Nanobody variants against the toxin RelE

The target was the addiction module toxin RelE from Alphaproteobacteria.

Target sequence: MRIAWSPSALRDFARIYDYISAFNPMAACEMAERLRDAADSLRDFPERGRPIAQGRRELPVIWPYVIRYRIKEATVQILRVRHGRQHPLS

Starting nanobody, numbered sequentially along the chain: QVQLVESGGGMVQPGGSLRLSCAASGFTLLFSLMSWVRRAPGKGPEWVSSILDLLDITLYADSVKGRFTISRDNAKNTLYLQMNSLKPEDTALYYCAKDRFRGGEEFVDWGQGTQVTVSS

Modelled complex:
Amino acid sequence: MRIAWSPSALRDFARIYDYISAFNPMAACEMAERLRDAADSLRDFPERGRPIAQGRRELPVIWPYVIRYRIKEATVQILRVRHGRQHPLS
Amino acid sequence: QVQLVESGGGMVQPGGSLRLSCAASGFTLLFSLMSWVRRAPGKGPEWVSSILDLLDITLYADSVKGRFTISRDNAKNTLYLQMNSLKPEDTALYYCAKDRFRGGEEFVDWGQGTQVTVSS
């Protein structure tokens, strides 16, 4: 499966990275690498994330953050990086 | 603390090439979403290209795909834009930009820009 990042997901990543980096740059780097690894795992295991509304899925990265994604035409589309305590109803 | 210094602009004929540089300090390029943005005379800012090296992502505006290449050199902490097959409509002041988020608000760090002029 191919991985494609939406512009919104890239901005979410940048926002979360900046937030953590303001108080702990090493923790920000660790979060970034875990997020990359979690997203990359979807190449081989695209359905491992929990199904949510509108054909989307969520994959935990590191608490409280999750990847929200969709599978379309042999592509895993990374839609958002979100705070995991958000309700799955949309 | 964040500083971005663009260079490499100049005057070139249509079909020519230029390589823009953006020397960055105060942060590490590898983990940062970096962009090139341009402002043509009489127009607002136009996004050109973005790179996030950690995720192996490069993005381009449709108007520059196949002609421009964004890249970086981590050892020099420098961002590049290789511009080939330049057209008169590429004439603009070119900025490198870093998005910064604080308190839920988005800020953009950029420098003074470097002028690119494409004319015969």
């Amino acid at each position: 499966m191919r991985i494609a990042w939406s512009p919104s997901a890239l901005r979410d990543f940048a926002r979360i990275y900046d937030y953590i980096s303001a108080f702990n740059p090493m923790a920000a780097c660790e979060m970034a690498e875990r997020l990359r690894d979690a997203a990359d795992s979807l190449r081989d295991f695209p359905e491992r994330g929990r199904p949510i509304a509108q054909g989307r899925r969520e994959l935990p990265v590191i608490w409280p953050y999750v990847i929200r994604y969709r599978i379309k035409e042999a592509t895993v589309q990374i839609l958002r990086v979100r705070h995991g305590r958000q309700h799955p109803l949309s | 603390q964040v500083q971005l210094v663009e260079s490499g602009g100049g005057m070139v004929q249509p079909g020519g090439s230029l390589r823009l540089s953006c020397a960055a300090s105060g942060f590490t390029l590898l983990f940062s979403l970096m962009s090139w943005v341009r402002r043509a005379p009489g127009k607002g800012p136009e996004w050109v290209s973005s790179i996030l090296d950690l995720l192996d992502i490069t993005l381009y505006a449709d108007s520059v795909k196949g002609r421009f290449t964004i890249s970086r050199d981590n050892a020099k902490n420098t961002l590049y834009l290789q511009m080939n097959s330049l057209k008169p409509e590429d004439t603009a002041l070119y900025y490198c930009a870093k998005d910064r988020f604080r308190g839920g608000e988005e800020f953009v760090d950029w420098g003074q820009g470097t002028q690119v002029t494409v004319s015969s």

All structures were predicted, and whether a mutation strengthened, weakened or preserved binding was decided by computation rather than measurement.

The first variant carried T28P in CDR1 of the binder, where Thr28 had no steady contact with the target. It ranked better than the starting design and became the reference, the design on which further mutations were made. Pro28 made no steady contact either, so the contacts did not explain the gain. Proline restricts the backbone and may have steadied the loop.

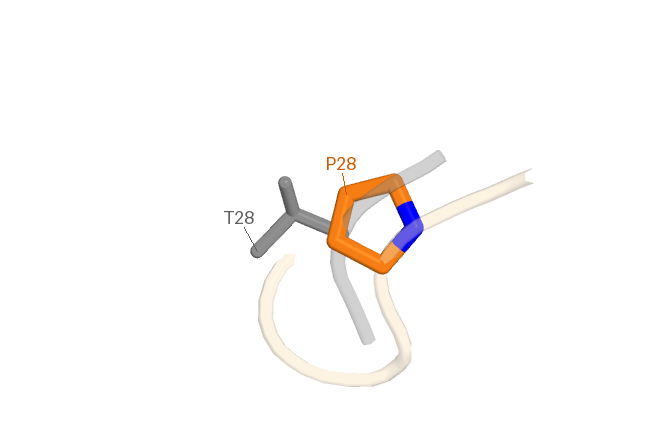
T28P, with no target residue near enough to draw; close-ups show the old side chain in gray, the new one in orange and any target residues in blue. Each close-up shows one of several predicted models, with close polar atoms joined by dashes; the discussion ignores those that don't recur across predictions.

F31W changed a CDR1 phenylalanine that lay against Tyr17, Cys29 and Ala32 on the target's helices. The mutation was computed to be unfavorable, and Phe31 stayed. The variant could not be placed on the target with confidence, but the fused rings of tryptophan may have been too bulky for a site that accommodated a single ring.

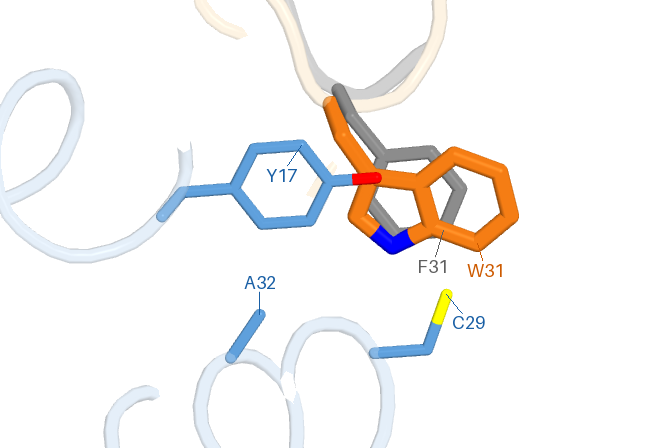
F31W beside target residues Tyr17, Cys29 and Ala32.

In CDR2, L52W replaced a leucine that rested on the target's Phe13. The modelled interface deteriorated sharply, and the mutation was dropped. No reliable binding geometry emerged. A large, rigid indole probably could not fit the space that leucine occupied against the helix.

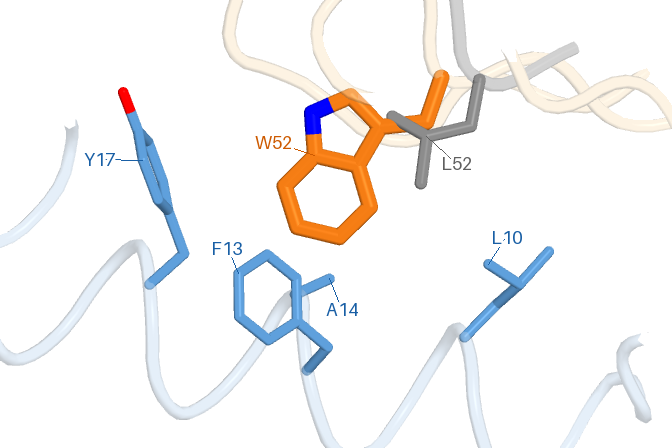
L52W with Leu10, Phe13, Ala14 and Tyr17 of the target.

F101L altered CDR3, where Phe101 touched the target's Ala14, Arg15 and Asp18 and formed a backbone hydrogen bond to Asp18. This variant ranked worse, leaving the reference unchanged. Its position on the target was uncertain. Leucine preserved the hydrophobic character, so its branched shape may have been a poor match for this partly charged stretch of helix.

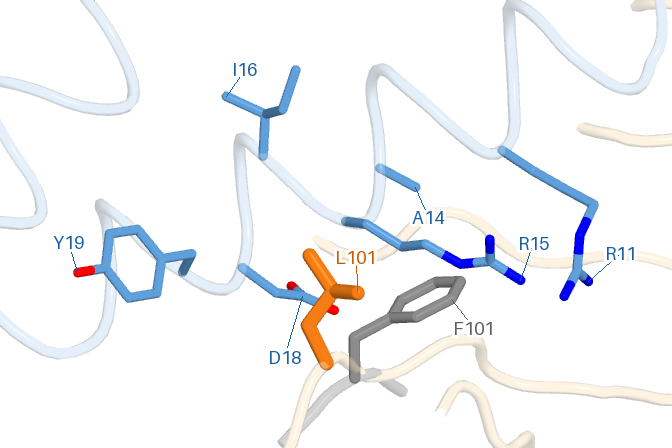
F101L among target residues including Ala14, Arg15, Asp18 and Tyr19.

The CDR2 residue Leu55, which packed against Trp5 on a target strand and Arg36 on a target helix, was mutated in L55E. The change was predicted to be strongly deleterious and was not kept. No dependable model of the complex was obtained. Although glutamate can pair with arginine, the leucine had probably been covering the tryptophan ring and the nonpolar stem of Arg36, where a carboxylate would be costly to bury.

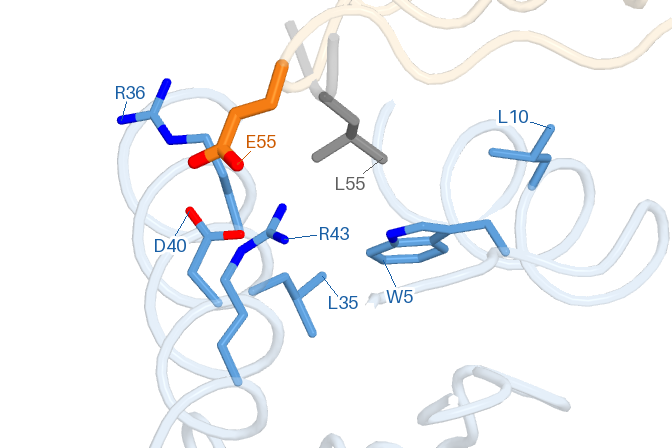
L55E and nearby target residues, including Trp5, Arg36, Asp40 and Arg43.

L33K put a lysine in place of the CDR1 leucine that contacted the target's Leu10. The variant ranked far worse, so Leu33 was retained. The new contacts could not be assigned with confidence. A likely cause was the introduction of a charge into a nonpolar contact, where it would have to shed water with little compensation.

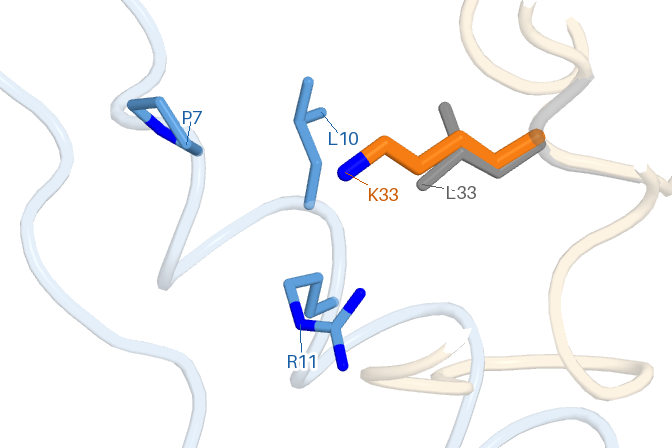
L33K laid onto the reference pose, with target residues Pro7, Leu10 and Arg11.

V108D exchanged a CDR3 valine that had no steady contact with the target. It was computed to be unfavorable and was set aside. The variant had no well-defined placement, and no lost contact of the valine could account for the result. The effect may have been indirect, for instance through the support that Val108 gave to the shape of CDR3.

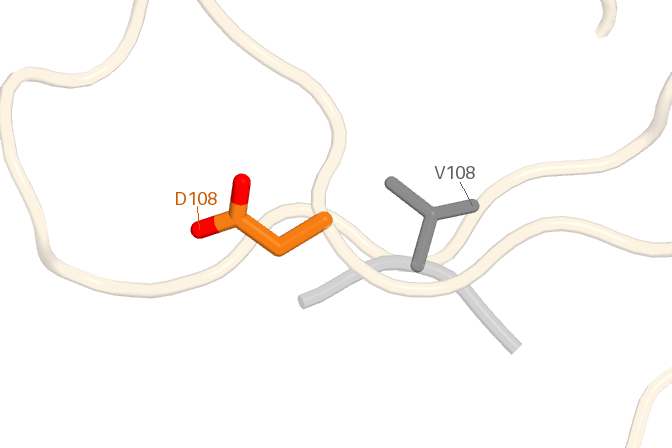
V108D, with no target residue close enough to be shown.

With L55V, the binder leucine lying against target Trp5 and Arg36 became a smaller hydrophobic residue. The modelled interface deteriorated, though less than with glutamate, and the reference kept Leu55. The predicted arrangement was again unreliable. Valine is shorter and branches closer to the backbone, which suggested that this position needed reach as well as nonpolar character.

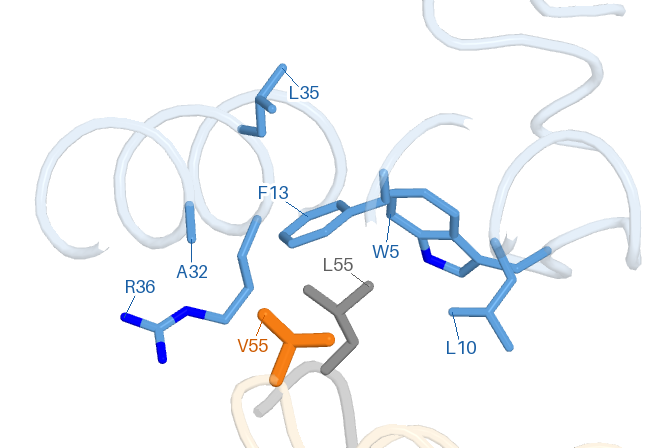
L55V near target residues including Trp5, Phe13 and Arg36.

L52G removed the CDR2 side chain that met the target's Phe13. This was computed to be highly unfavorable, and Leu52 remained. No trustworthy pose was found. Glycine would be expected to leave a gap and loosen the loop. Taken with L52W, the result pointed to a site that required a side chain of intermediate size.

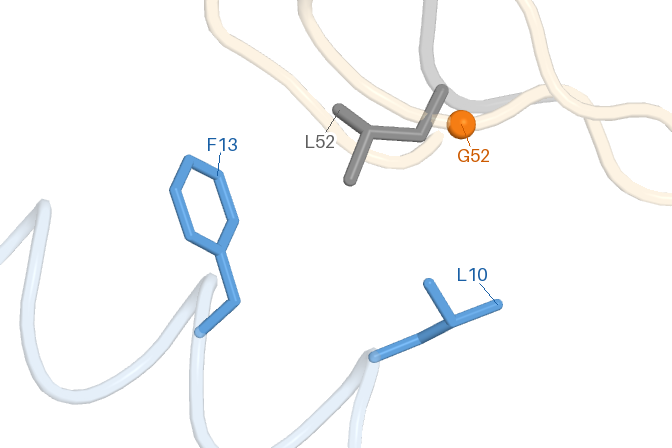
L52G superimposed on the reference pose, beside target Leu10 and Phe13.

F101Q placed a polar amide where the binder's Phe101 had contacted target Ala14, Arg15 and Asp18. The mutation was predicted to be neutral and was not carried forward. Gln101 packed against Arg15 alone, without the backbone hydrogen bond to Asp18. An aromatic ring thus appeared dispensable here, and the flexible, polar glutamine may have suited the charged surroundings better than leucine had.

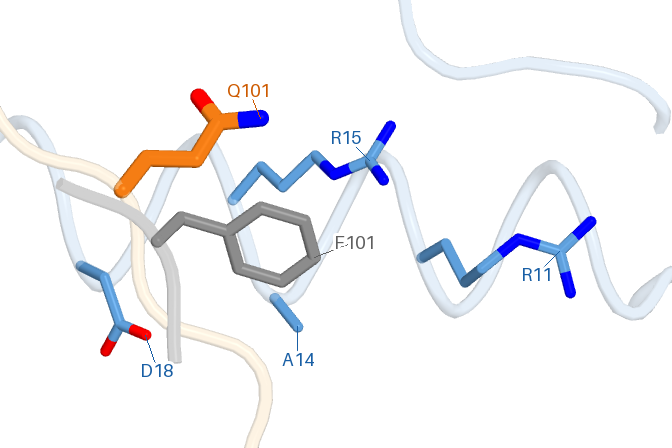
F101Q with target residues Arg11, Ala14, Arg15 and Asp18.

L55Y introduced an aromatic ring at the CDR2 position that touched the target's Trp5 and Arg36. It ranked far worse than the reference and was discarded. The complex was too uncertain for contacts to be read, but tyrosine was plausibly too large and rigid for the space. Charged, smaller and larger replacements had each fared worse than leucine, consistent with a closely fitted nonpolar site.

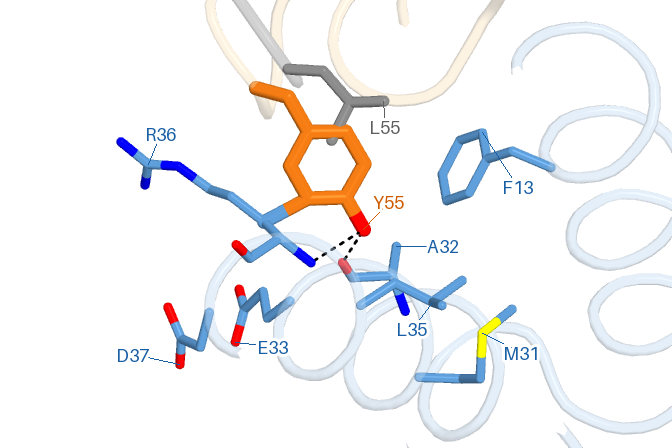
L55Y among target residues including Phe13, Ala32, Glu33 and Arg36.

I57T substituted threonine for a CDR2 isoleucine that packed against Trp5 and Leu10 of the target. The modelled interface improved greatly, and this variant, carrying T28P and I57T, became the reference. Thr57 kept the contact with Leu10 and lost the one with Trp5. Elsewhere, binder Leu52 gained a contact with target Leu10, and binder Leu59 with target Pro7. Threonine is branched like isoleucine but smaller, and it may have let the neighboring leucines settle more closely onto the helix.

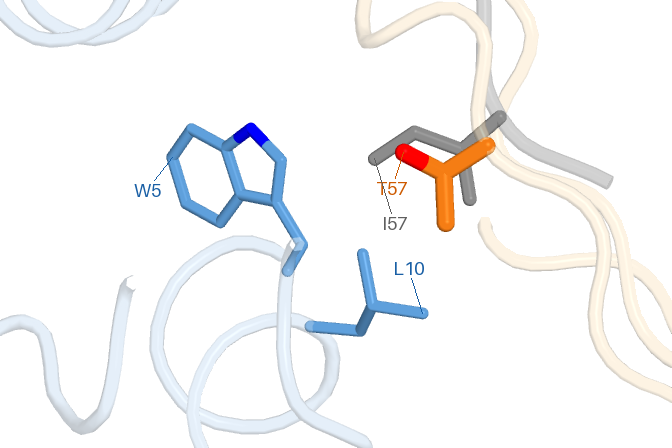
I57T next to the target's Trp5 and Leu10.

In CDR3, R100S shortened an arginine that only grazed the target's Asp18. The mutation was predicted to be beneficial and joined the other two in the reference. Ser100 was likewise in marginal contact with Asp18, but its neighbors changed. Binder Glu106 formed a salt bridge with target Arg15, while binder Phe101 gained packing against Tyr19 and lost it against Ala14 and Asp18. Removing a long, positive side chain may have allowed the loop to rearrange and left Glu106 freer to pair with the target.

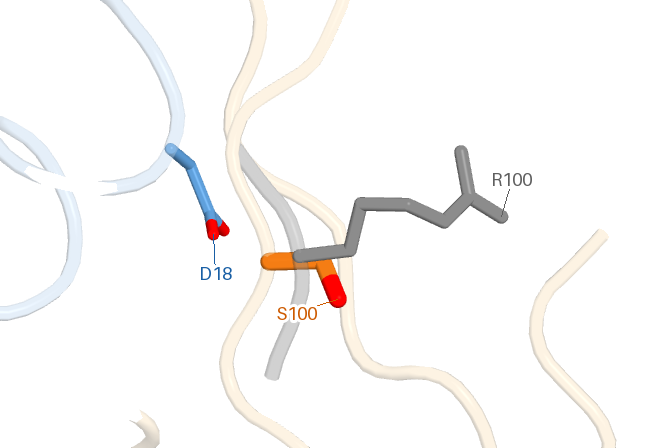
R100S with Asp18 of the target.

L29I swapped a CDR1 leucine that had no lasting target contact for its isomer. The variant ranked about the same, and the reference kept Leu29. Ile29 did not engage the target either. Presumably either hydrophobic side chain could fill the same role within the nanobody.

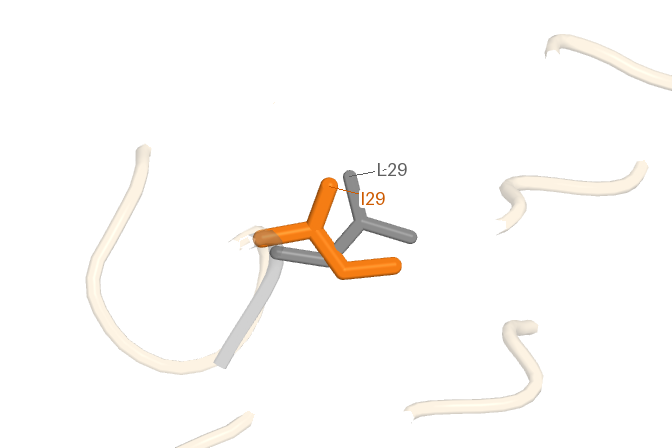
L29I, with no target residue within drawing distance.

F31Y added a hydroxyl to the binder ring that lay against target Tyr17, Cys29 and Ala32. The modelled interface neither improved nor deteriorated appreciably, so Phe31 was retained. Tyr31 preserved that packing and added a hydrogen bond to the target's Glu33. The new bond may have done little more than replace bonds to water. Unlike tryptophan, tyrosine kept the single ring that the site seemed to accept.

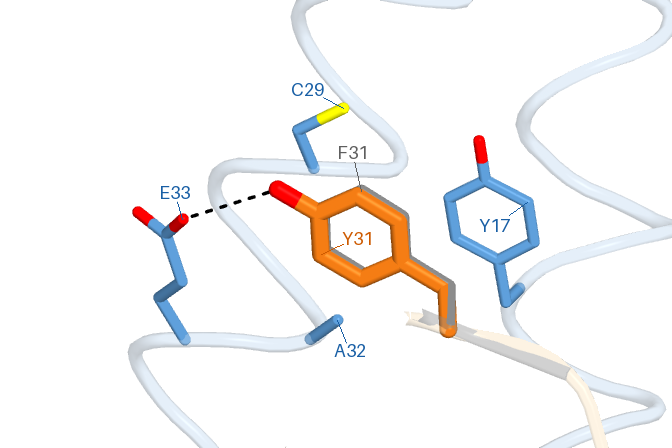
F31Y with target residues Tyr17, Cys29, Ala32 and Glu33.

T57M lengthened the CDR2 side chain that touched the target's Leu10. It was predicted to be neutral, and Thr57 stayed. Met57 contacted both Leu10 and Trp5, as isoleucine had. The earlier gain from threonine was therefore unlikely to have come simply from polarity or from leaving Trp5. The stiff, branched bulk of isoleucine may have been the obstacle, one that a smaller or a more flexible residue could avoid.

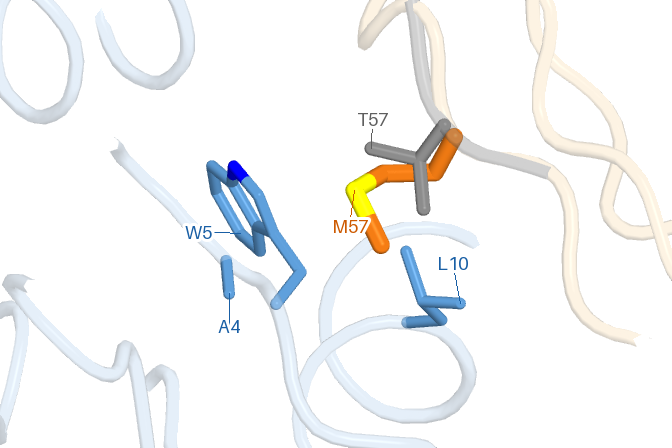
T57M beside target residues Ala4, Trp5 and Leu10.

The best design overall combined T28P, I57T and R100S. It ranked far better than the start, and its interface was predicted with confidence.

Final sequence: QVQLVESGGGMVQPGGSLRLSCAASGFPLLFSLMSWVRRAPGKGPEWVSSILDLLDTTLYADSVKGRFTISRDNAKNTLYLQMNSLKPEDTALYYCAKDSFRGGEEFVDWGQGTQVTVSS

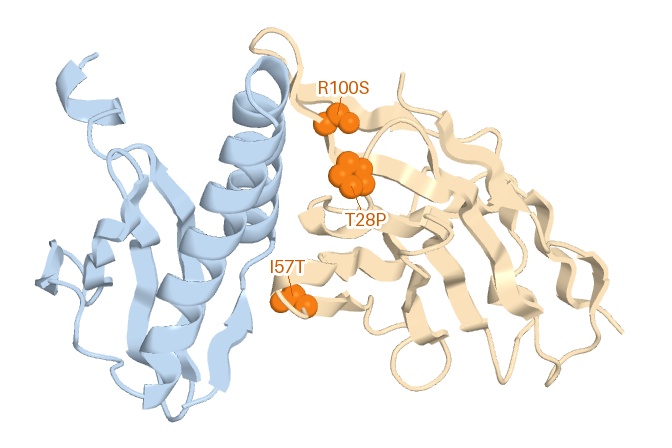
The whole final complex, with the target in pale blue, the binder in pale orange and the side chains that differ from the start as orange spheres.

The predictions favored a binder that covered the target's helices and nearby Trp5 with closely fitted nonpolar side chains. In CDR1 of the final model, Phe31 lay against target Tyr17, Cys29 and Ala32, where tyrosine served equally well, and Leu33 met Leu10 and Arg11. In CDR2, Leu52 covered target Leu10 and Phe13, and Leu55 reached Trp5, Phe13 and Arg36. Leucine was preferred to every replacement tried at positions 33, 52 and 55. Binder Leu54 packed against Phe13, Ala32 and Arg36, and binder Leu59 against Leu10, although neither was varied. At position 57, also against Leu10, threonine was favored over isoleucine, and methionine did about as well as threonine.

At the target's charged patch, the models favored complementary charges in CDR3, with binder Lys98 paired to Asp18 and Glu106 to Arg15, though neither pair was tested by mutation. Binder Phe101 packed against Arg15 and Tyr19 and kept its backbone hydrogen bond to Asp18, and glutamine was an acceptable substitute. Serine at 100 and proline at 28 were favored despite having little or no target contact. The predictions argued against lysine at 33, glutamate at 55, tryptophan at 31 or 52, tyrosine at 55, shrinking the side chain at 52 or 55, leucine at 101 and aspartate at 108.